# Variants of a minibinder against Komagataella phaffii Aim41

The target is Altered inheritance of mitochondria protein 41 (Aim41), a mitochondrial protein of the yeast Komagataella phaffii.

Target sequence: ALATIRNDLKLNFRFKADVLEKNVIRSILAETKNLEIDNKDKDLDEFKLYDLLSKMIKQRQDSAAIYLKEGSPDRFRQTGWNELREVDYITKYLEALPVASAEEIEAKVEPIVQSVLEEEGELKSPKEIFSRIPWKVVNQDWQASEGAVKNTVLRLYNLYKTDA

The site comprises two helical stretches and their connecting loop, and it faces a 93-residue minibinder.

Starting binder sequence: MSRAERKRRRKEYIAKAERLLERLKKANPEAYRAFSPGFEIVKNIPGLSEYQAARLAQVLKEYVEEQGLNDPDFTLEDYDELIETLYMIGKLS

Structure prediction before any mutation:
């Protein structure tokens, strides 16, 4: 899976004219290489790639918020806008991955949240939900990265914690 | 370089940046307000890539050149040292 995705990125890099998109592709290729090193030669699947791209998006959103703070010099603000354009490019690659939608993941997590509420009467922390997630099988059975499931848990936790 | 050695070196660079920024705050408050967000980026954004650290360093170098920064108590060499220090914090993140 990684080899196919990597080859597709290399082809897009070769034929794309936009400098900012070329920088994004270069960054994705570099980050996948670093991740392979950290995983000690294990193959990266679509779920690890999803989490990598999500991290790259979050990093750029966070840096853009800082670059774009009111009062920042124009050069900093231009860099912040470029960070957000890179987010748009990364999002296109992320959305092309063959993984479960947010709604599909939510359908899996929602009953777990309701089970905690029924058993405990309230949600005290997200840990109560995390401990009930079948982490070993979310890739295979849910078609979801661990990061996507974690994000869904946190979103639903925040949604339901105030009902008590 | 081991993960422990990298974290130790990064912590040393953070301390160095803090000392340089305290000097800059006194020497040129306007420049401090431009550099302080750069420190926030490299210090606090986890897993920043070398590409992103280099981008920040370049933005800061261009700011120094554009403003002609070279102050009595914070020279051009001090600005260069601060920029390199910030770059290393991001690179080692």

Target I66, Y67 and F76 form a hydrophobic patch, bordered by basic R60, K69 and R75 and acidic E83 and E86. The binder meets it with helix 2, helix 3 and the loop between them. Every structure and binding outcome here is computed from a model of the interface, not measured. Each variant is compared with the parent, the best design up to that point, and all mutations are in the binder.

## 1. A34→V + Q52→R

A34 in helix 2 grazes target P73 and F76, while Q52 in helix 3 lightly touches target Q59, R60 and E83. Together, the mutations are predicted to worsen binding greatly. The variant cannot be placed reliably on the target, so no contacts explain the loss and neither mutation can be blamed alone.

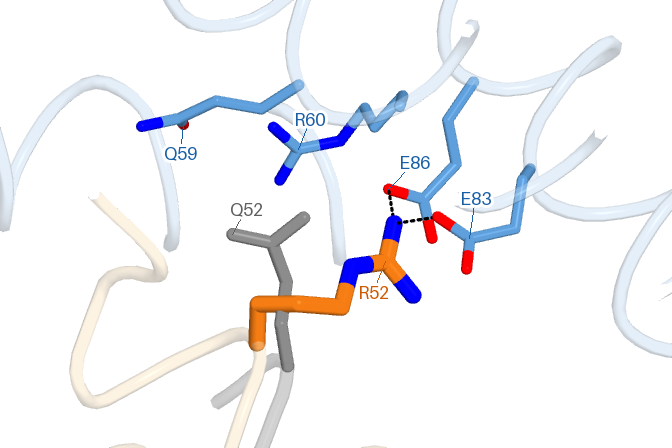
Q52→R with target Q59, R60, E83 and E86; in close-ups the old side chain is gray, the new one orange and target residues blue. Only one of the repeated predictions is pictured each time, with dashes for its possible hydrogen bonds; the text counts only contacts that most of the models share.

## 2. I45→H

Loop residue I45 rests against target Q59, D62 and S63. The binder carrying histidine here is predicted to underperform the parent by a wide margin. The pose shifts: H45 meets target I66, and binder E40 loses its salt bridge to target K69. The aliphatic isoleucine probably seats the loop in a way that a polar ring cannot.

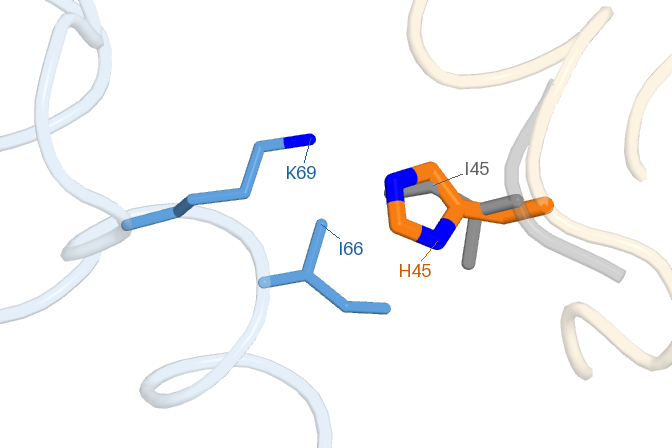
I45→H with target I66 and K69, the parent overlaid on the variant's pose.

## 3. P37→L + Q52→R

P37 in helix 2 scarcely reaches target I66, and Q52 only brushes target Q59, R60 and E83. Predicted affinity after both mutations stands slightly above that of the parent, and the pair is carried forward.

L37 lies against target I66, S72 and F76. R52 forms a salt bridge with target E83 and a hydrogen bond with S63, although it also presses on the target's like-charged R60. Either added hydrophobic contact or the polar links could account for the gain.

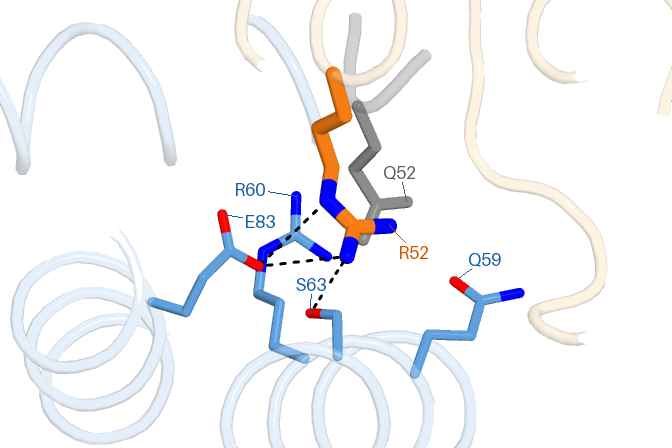
Q52→R with target Q59, R60, S63 and E83.

## 4. L37→V + G47→Y

L37 covers target I66, S72 and F76, and loop residue G47 lies at the edge of target Q59. For this pair, modelled binding is lower. V37 trades target S72 for Y67, while Y47 reaches target K55 and bonds to Q59 through its backbone. Binder R55 loses contact with target T79, but these changes offer no clear cause.

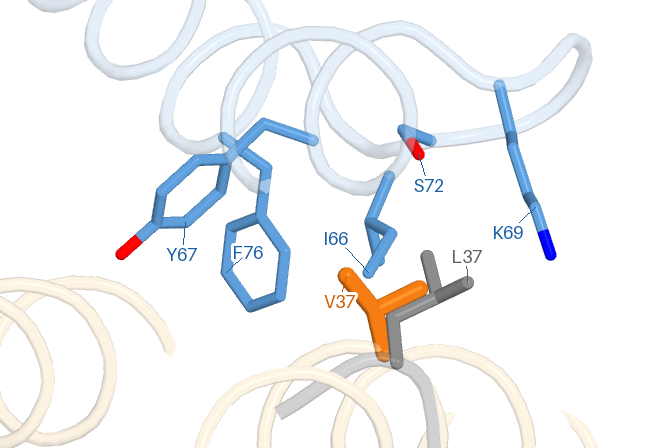
L37→V with target I66, Y67, K69, S72 and F76.

## 5. I41→Y + E62→Y

I41 in helix 2 sits on target I66 and Y67, and E62 in helix 3 forms a salt bridge with target R75. Against the target, this variant is expected to perform far worse than the parent, and no dependable pose emerges. Tyrosine may be too bulky at position 41, though its effect cannot be separated from that of E62→Y.

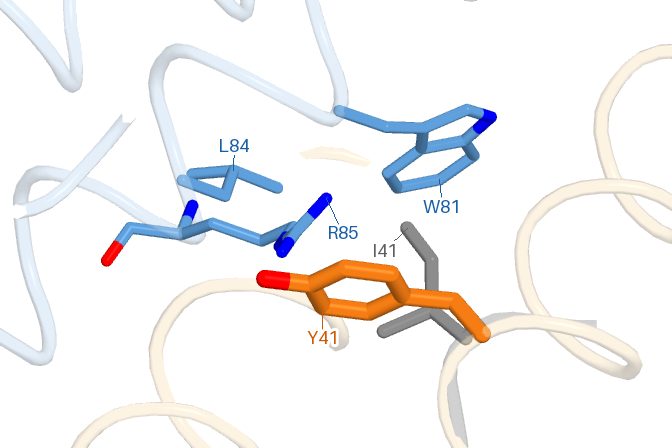
I41→Y with target W81, L84 and R85, the parent overlaid on the variant's pose.

## 6. E40→D

E40 in helix 2 touches target I66 and pairs with K69. Shortening it tends to leave predicted binding alone, and the parent is retained. D40 keeps both interactions, which suggests that either length of acidic side chain can reach the flexible lysine.

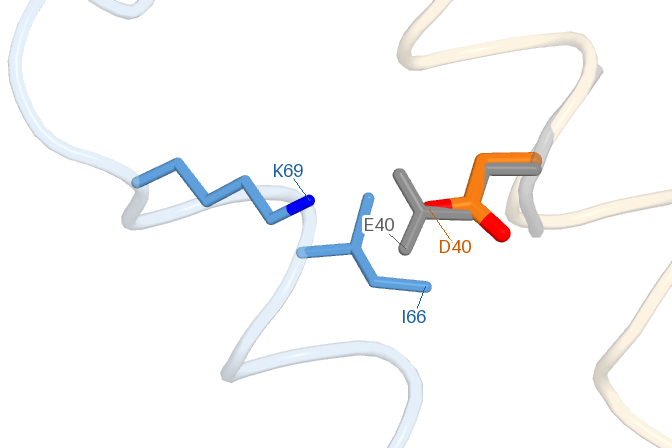
E40→D with target I66 and K69.

## 7. L37→M + P46→Q

L37 contacts target I66, S72 and F76, while the backbone of loop residue P46 hydrogen-bonds to target Q59. The binder carrying both mutations is predicted to underperform the parent. M37 gives up target I66, Q46 lacks the backbone bond, and binder I45 and Y51 lose target Q59 and N23, respectively. Proline's rigidity may help hold the loop in place, but the methionine could also contribute.

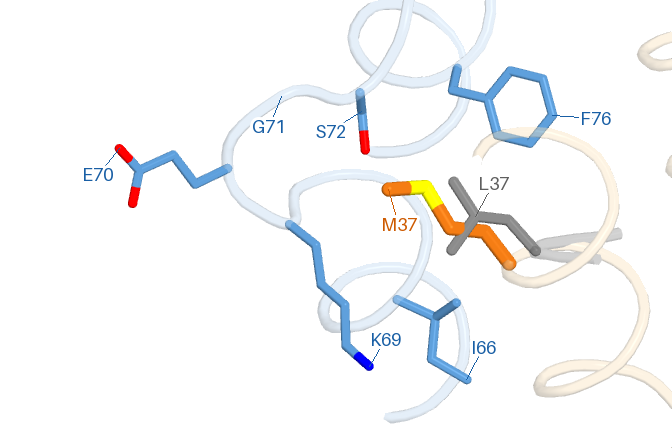
L37→M with target I66, K69, E70, G71, S72 and F76.

## 8. L37→N

Here L37, which lies on target I66, S72 and F76, changes alone. Computed affinity stands slightly above the parent's, and this variant becomes the parent. N37 still touches target I66 and exchanges the other two contacts for a hydrogen bond to target K69. The position seems to straddle the patch and its polar border, where an amide is useful.

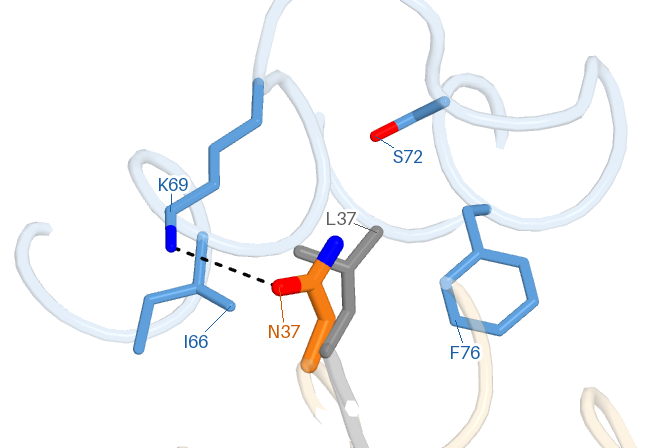
L37→N with target I66, K69, S72 and F76.

## 9. K16→E + N37→L

K16 in helix 1 has no consistent target contact, whereas N37 touches target I66 and bonds to K69. For this pair, predicted binding is steady, and neither mutation is kept. E16 stays off the interface, and L37 regains target S72 and F76 at the cost of the hydrogen bond. Any advantage of asparagine over leucine therefore appears small.

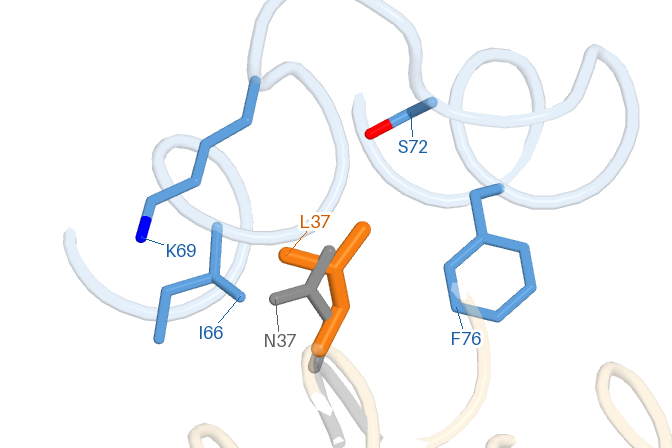
N37→L with target I66, K69, S72 and F76.

## 10. A34→V + Y51→E

A34 rests on target F76, and Y51 in helix 3 touches target N23 and hydrogen-bonds to E86. The variant performs on par with the parent in the model and is set aside. V34 adds target P73, while E51 only skims target N23 and S27. The tyrosine's contacts seem dispensable, and V34 is tolerated here despite its presence in variant 1.

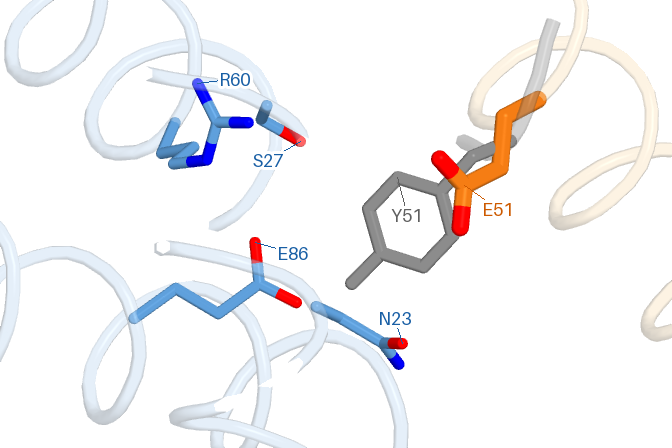
Y51→E with target N23, S27, R60 and E86.

## 11. Y51→M + D80→E

Y51 engages target N23 and E86, while D80 in helix 4 makes no regular contact. Replacing both tends to leave modelled binding unchanged, so the parent stays. M51 settles against target R26 and S27, and E80 finds no partner. Position 51 again behaves like a permissive edge of the interface.

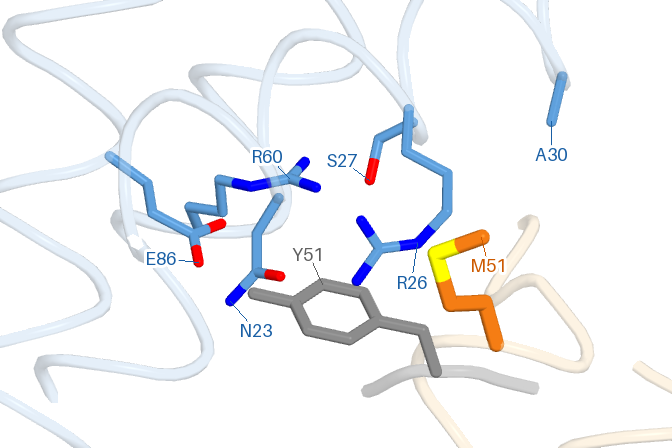
Y51→M with target N23, R26, S27, A30, R60 and E86.

## 12. R33→F + G38→I + R55→K

R33 and G38 in helix 2 have no stable target contacts. R55 in helix 3 touches target T79 and forms salt bridges with E83 and E86. The binder carrying all three mutations is predicted to outperform the parent slightly, and replaces it.

F33 meets target G71, I38 reaches target Y67 and F76, and K55 keeps the bridge to target E86. Fuller coverage of the hydrophobic patch plausibly outweighs a few lost polar links, though no mutation is tested alone.

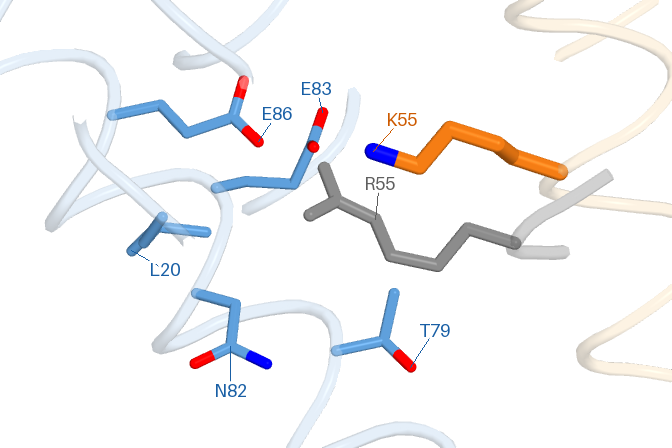
R55→K with target L20, T79, N82, E83 and E86.

## 13. L56→H + E62→G

In helix 3, L56 makes only glancing contact with target Y67, and E62 pairs with target R75. Predicted affinity after these mutations stands above that of the parent, and both are carried forward.

H56 lies against target Y67 and hydrogen-bonds to it, and binder V59 now reaches the same ring. G62 gives up the salt bridge. Histidine may suit tyrosine by offering both a flat surface and a partner for its hydroxyl, although the two mutations are not separated here.

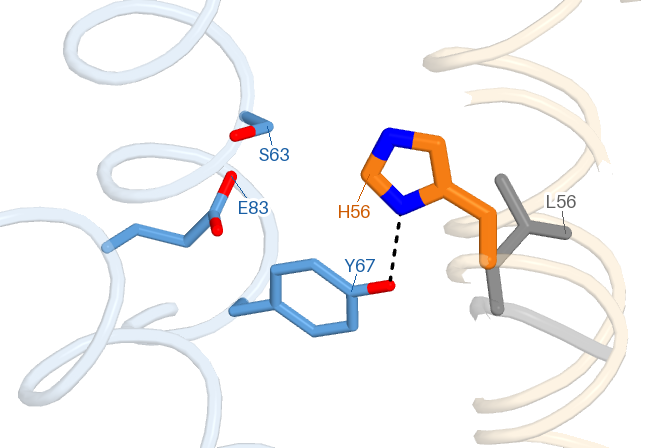
L56→H with target S63, Y67 and E83.

## 14. A15→E + N37→L

A15 in helix 1 lies off the interface, and N37 contacts target I66 and K69. For this pair, computed binding holds steady and the parent is unchanged. E15 gains no contact, while L37 touches target I66 and F76. As in variant 9, hydrophobic contact appears to offset the lost hydrogen bond.

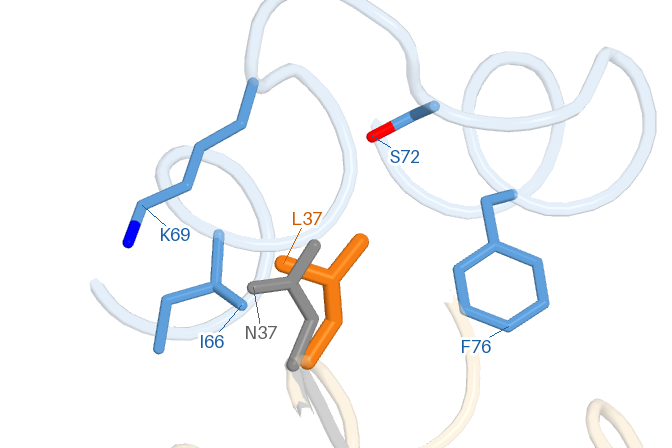
N37→L with target I66, K69, S72 and F76.

## 15. A34→W + I41→F + H56→D

A34 touches target F76, I41 spans target S63, I66 and Y67, and H56 bonds to target Y67. This variant is predicted to perform far worse than the parent, with no trustworthy placement on the target. Two larger rings may crowd the patch, and aspartate may be poorly suited to its nonpolar surroundings. Their individual effects are unknown.

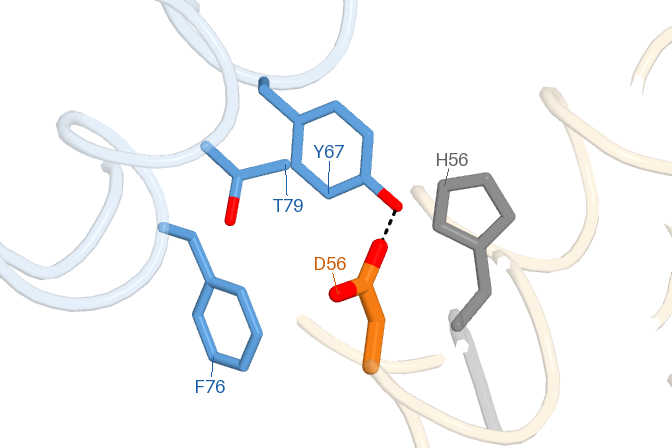
H56→D with target Y67, F76 and T79, the parent overlaid on the variant's pose.

## 16. A34→S + K55→R + G62→E

In the current parent, A34 contacts target F76, K55 pairs with target E83 and E86, and G62 hardly reaches target R75. The three mutations tend to leave predicted binding alone and are not kept. S34 and R55 preserve those contacts, with R55 also close to the target's positive R60. E62 restores the bridge to target R75 without a net change, which points to H56 as the likelier source of the gain in variant 13.

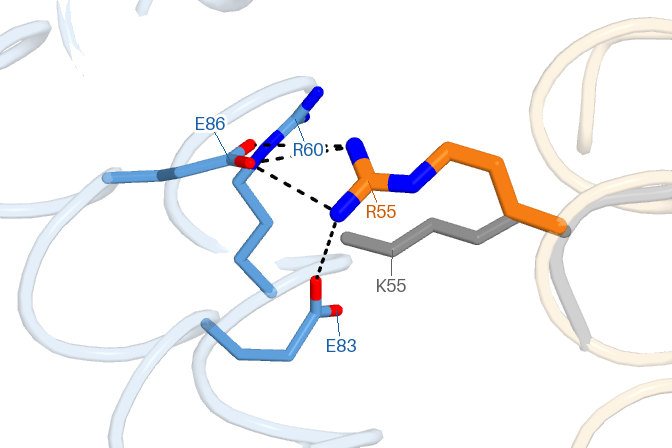
K55→R with target R60, E83 and E86.

## 17. G47→N + V59→A + G62→E

The G47 backbone bonds to target Q59, V59 in helix 3 touches target Y67, R75, F76 and T79, and G62 skirts target R75. The binder carrying these mutations matches the parent in modelled binding and does not replace it. N47 keeps the backbone bond, A59 retains only target Y67, and E62 pairs with target R75. The salt bridge may compensate for lost packing, or both effects may be small.

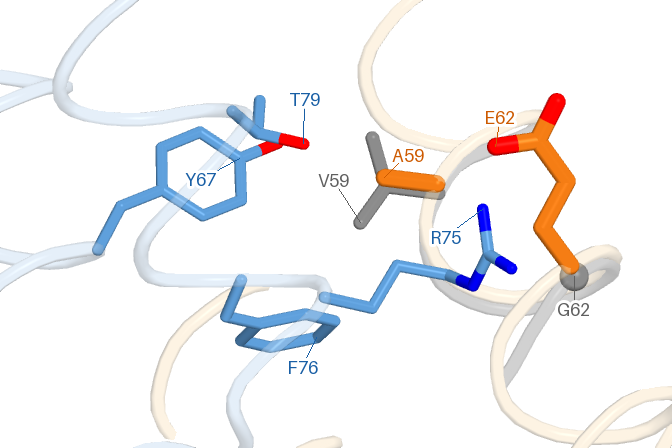
V59→A + G62→E with target Y67, R75, F76 and T79.

## 18. N37→F + V59→E

N37 engages target I66 and K69, and V59 sits among target Y67, R75, F76 and T79. Expected affinity after both mutations stands level with that of the parent, which is retained.

F37 spreads over target I66, K69, S72, P73 and F76. E59 forms a salt bridge with target R75 and a hydrogen bond with T79. Binder A34, L60 and Y63 all lose target F76, however, so the gains and losses may cancel.

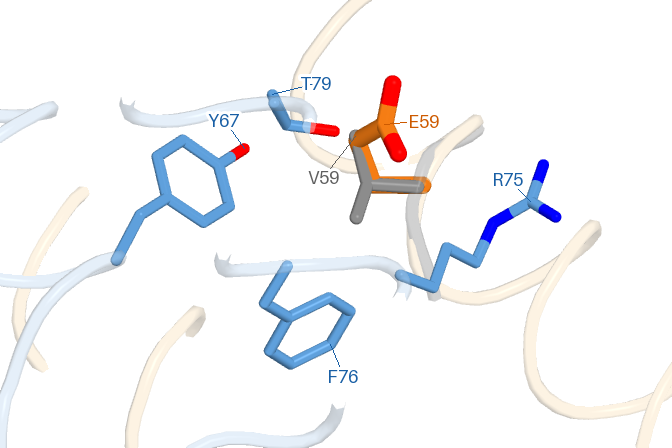
V59→E with target Y67, R75, F76 and T79.

## 19. I38→W + V59→F

I38 and V59 both lie against target Y67 and F76, with V59 also touching target R75 and T79. This variant performs far worse than the parent in the prediction, and its pose is unresolved. Two large aromatics aimed at the same target rings probably overfill the available space.

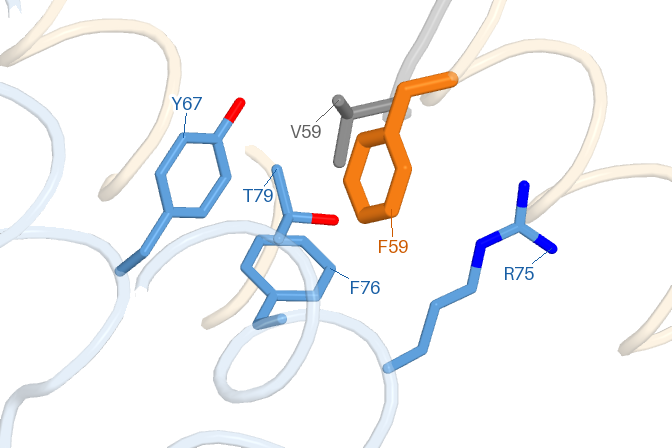
V59→F with target Y67, R75, F76 and T79.

## The final design

The best design is variant 13, which differs from the start by R33→F + P37→N + G38→I + Q52→R + R55→K + L56→H + E62→G. Its interface is modelled with confidence, and its predicted binding is far better than that of the starting binder.

Final binder sequence: MSRAERKRRRKEYIAKAERLLERLKKANPEAYFAFSNIFEIVKNIPGLSEYRAAKHAQVLKGYVEEQGLNDPDFTLEDYDELIETLYMIGKLS

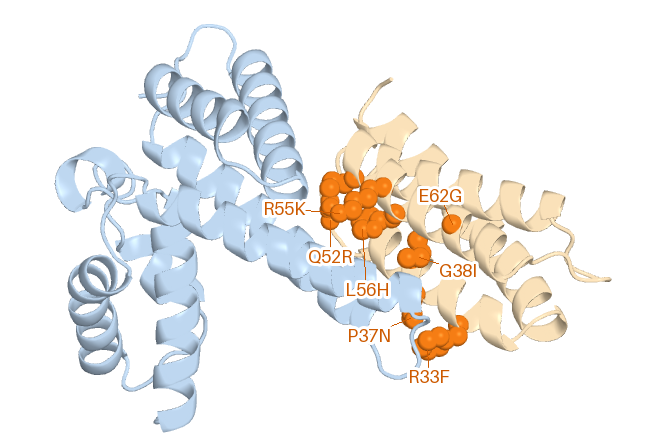
The whole final complex, with the target pale blue, the binder pale orange and side chains that differ from the start as orange spheres.

## What this target wants from a binder

The predictions favor covering target I66, Y67 and F76 with moderately sized side chains: isoleucine at binder positions 38 and 41, a small residue at 34, and a histidine at 56 that can hydrogen-bond to the tyrosine. Binder L60 and Y63 complete the cover of target F76. In the binder loop, the favored residues are I45 and P46, set against target Q59.

Around this core, the preferred design has complementary charges. Acidic binder residues at 40 and 66 face target K69 and R75, and basic ones at 52 and 55 face target E83 and E86. Position 37 accepts asparagine or leucine with little difference, and positions 51, 59 and 62 allow several chemistries in the combinations tried.

The predictions disfavor histidine at 45 and added aromatic bulk at the center of the patch. Every variant with an aromatic residue at 38 or 41 is predicted to bind far worse, although each also carries other mutations. Phenylalanine is accommodated nearer the rim, at 33 or 37.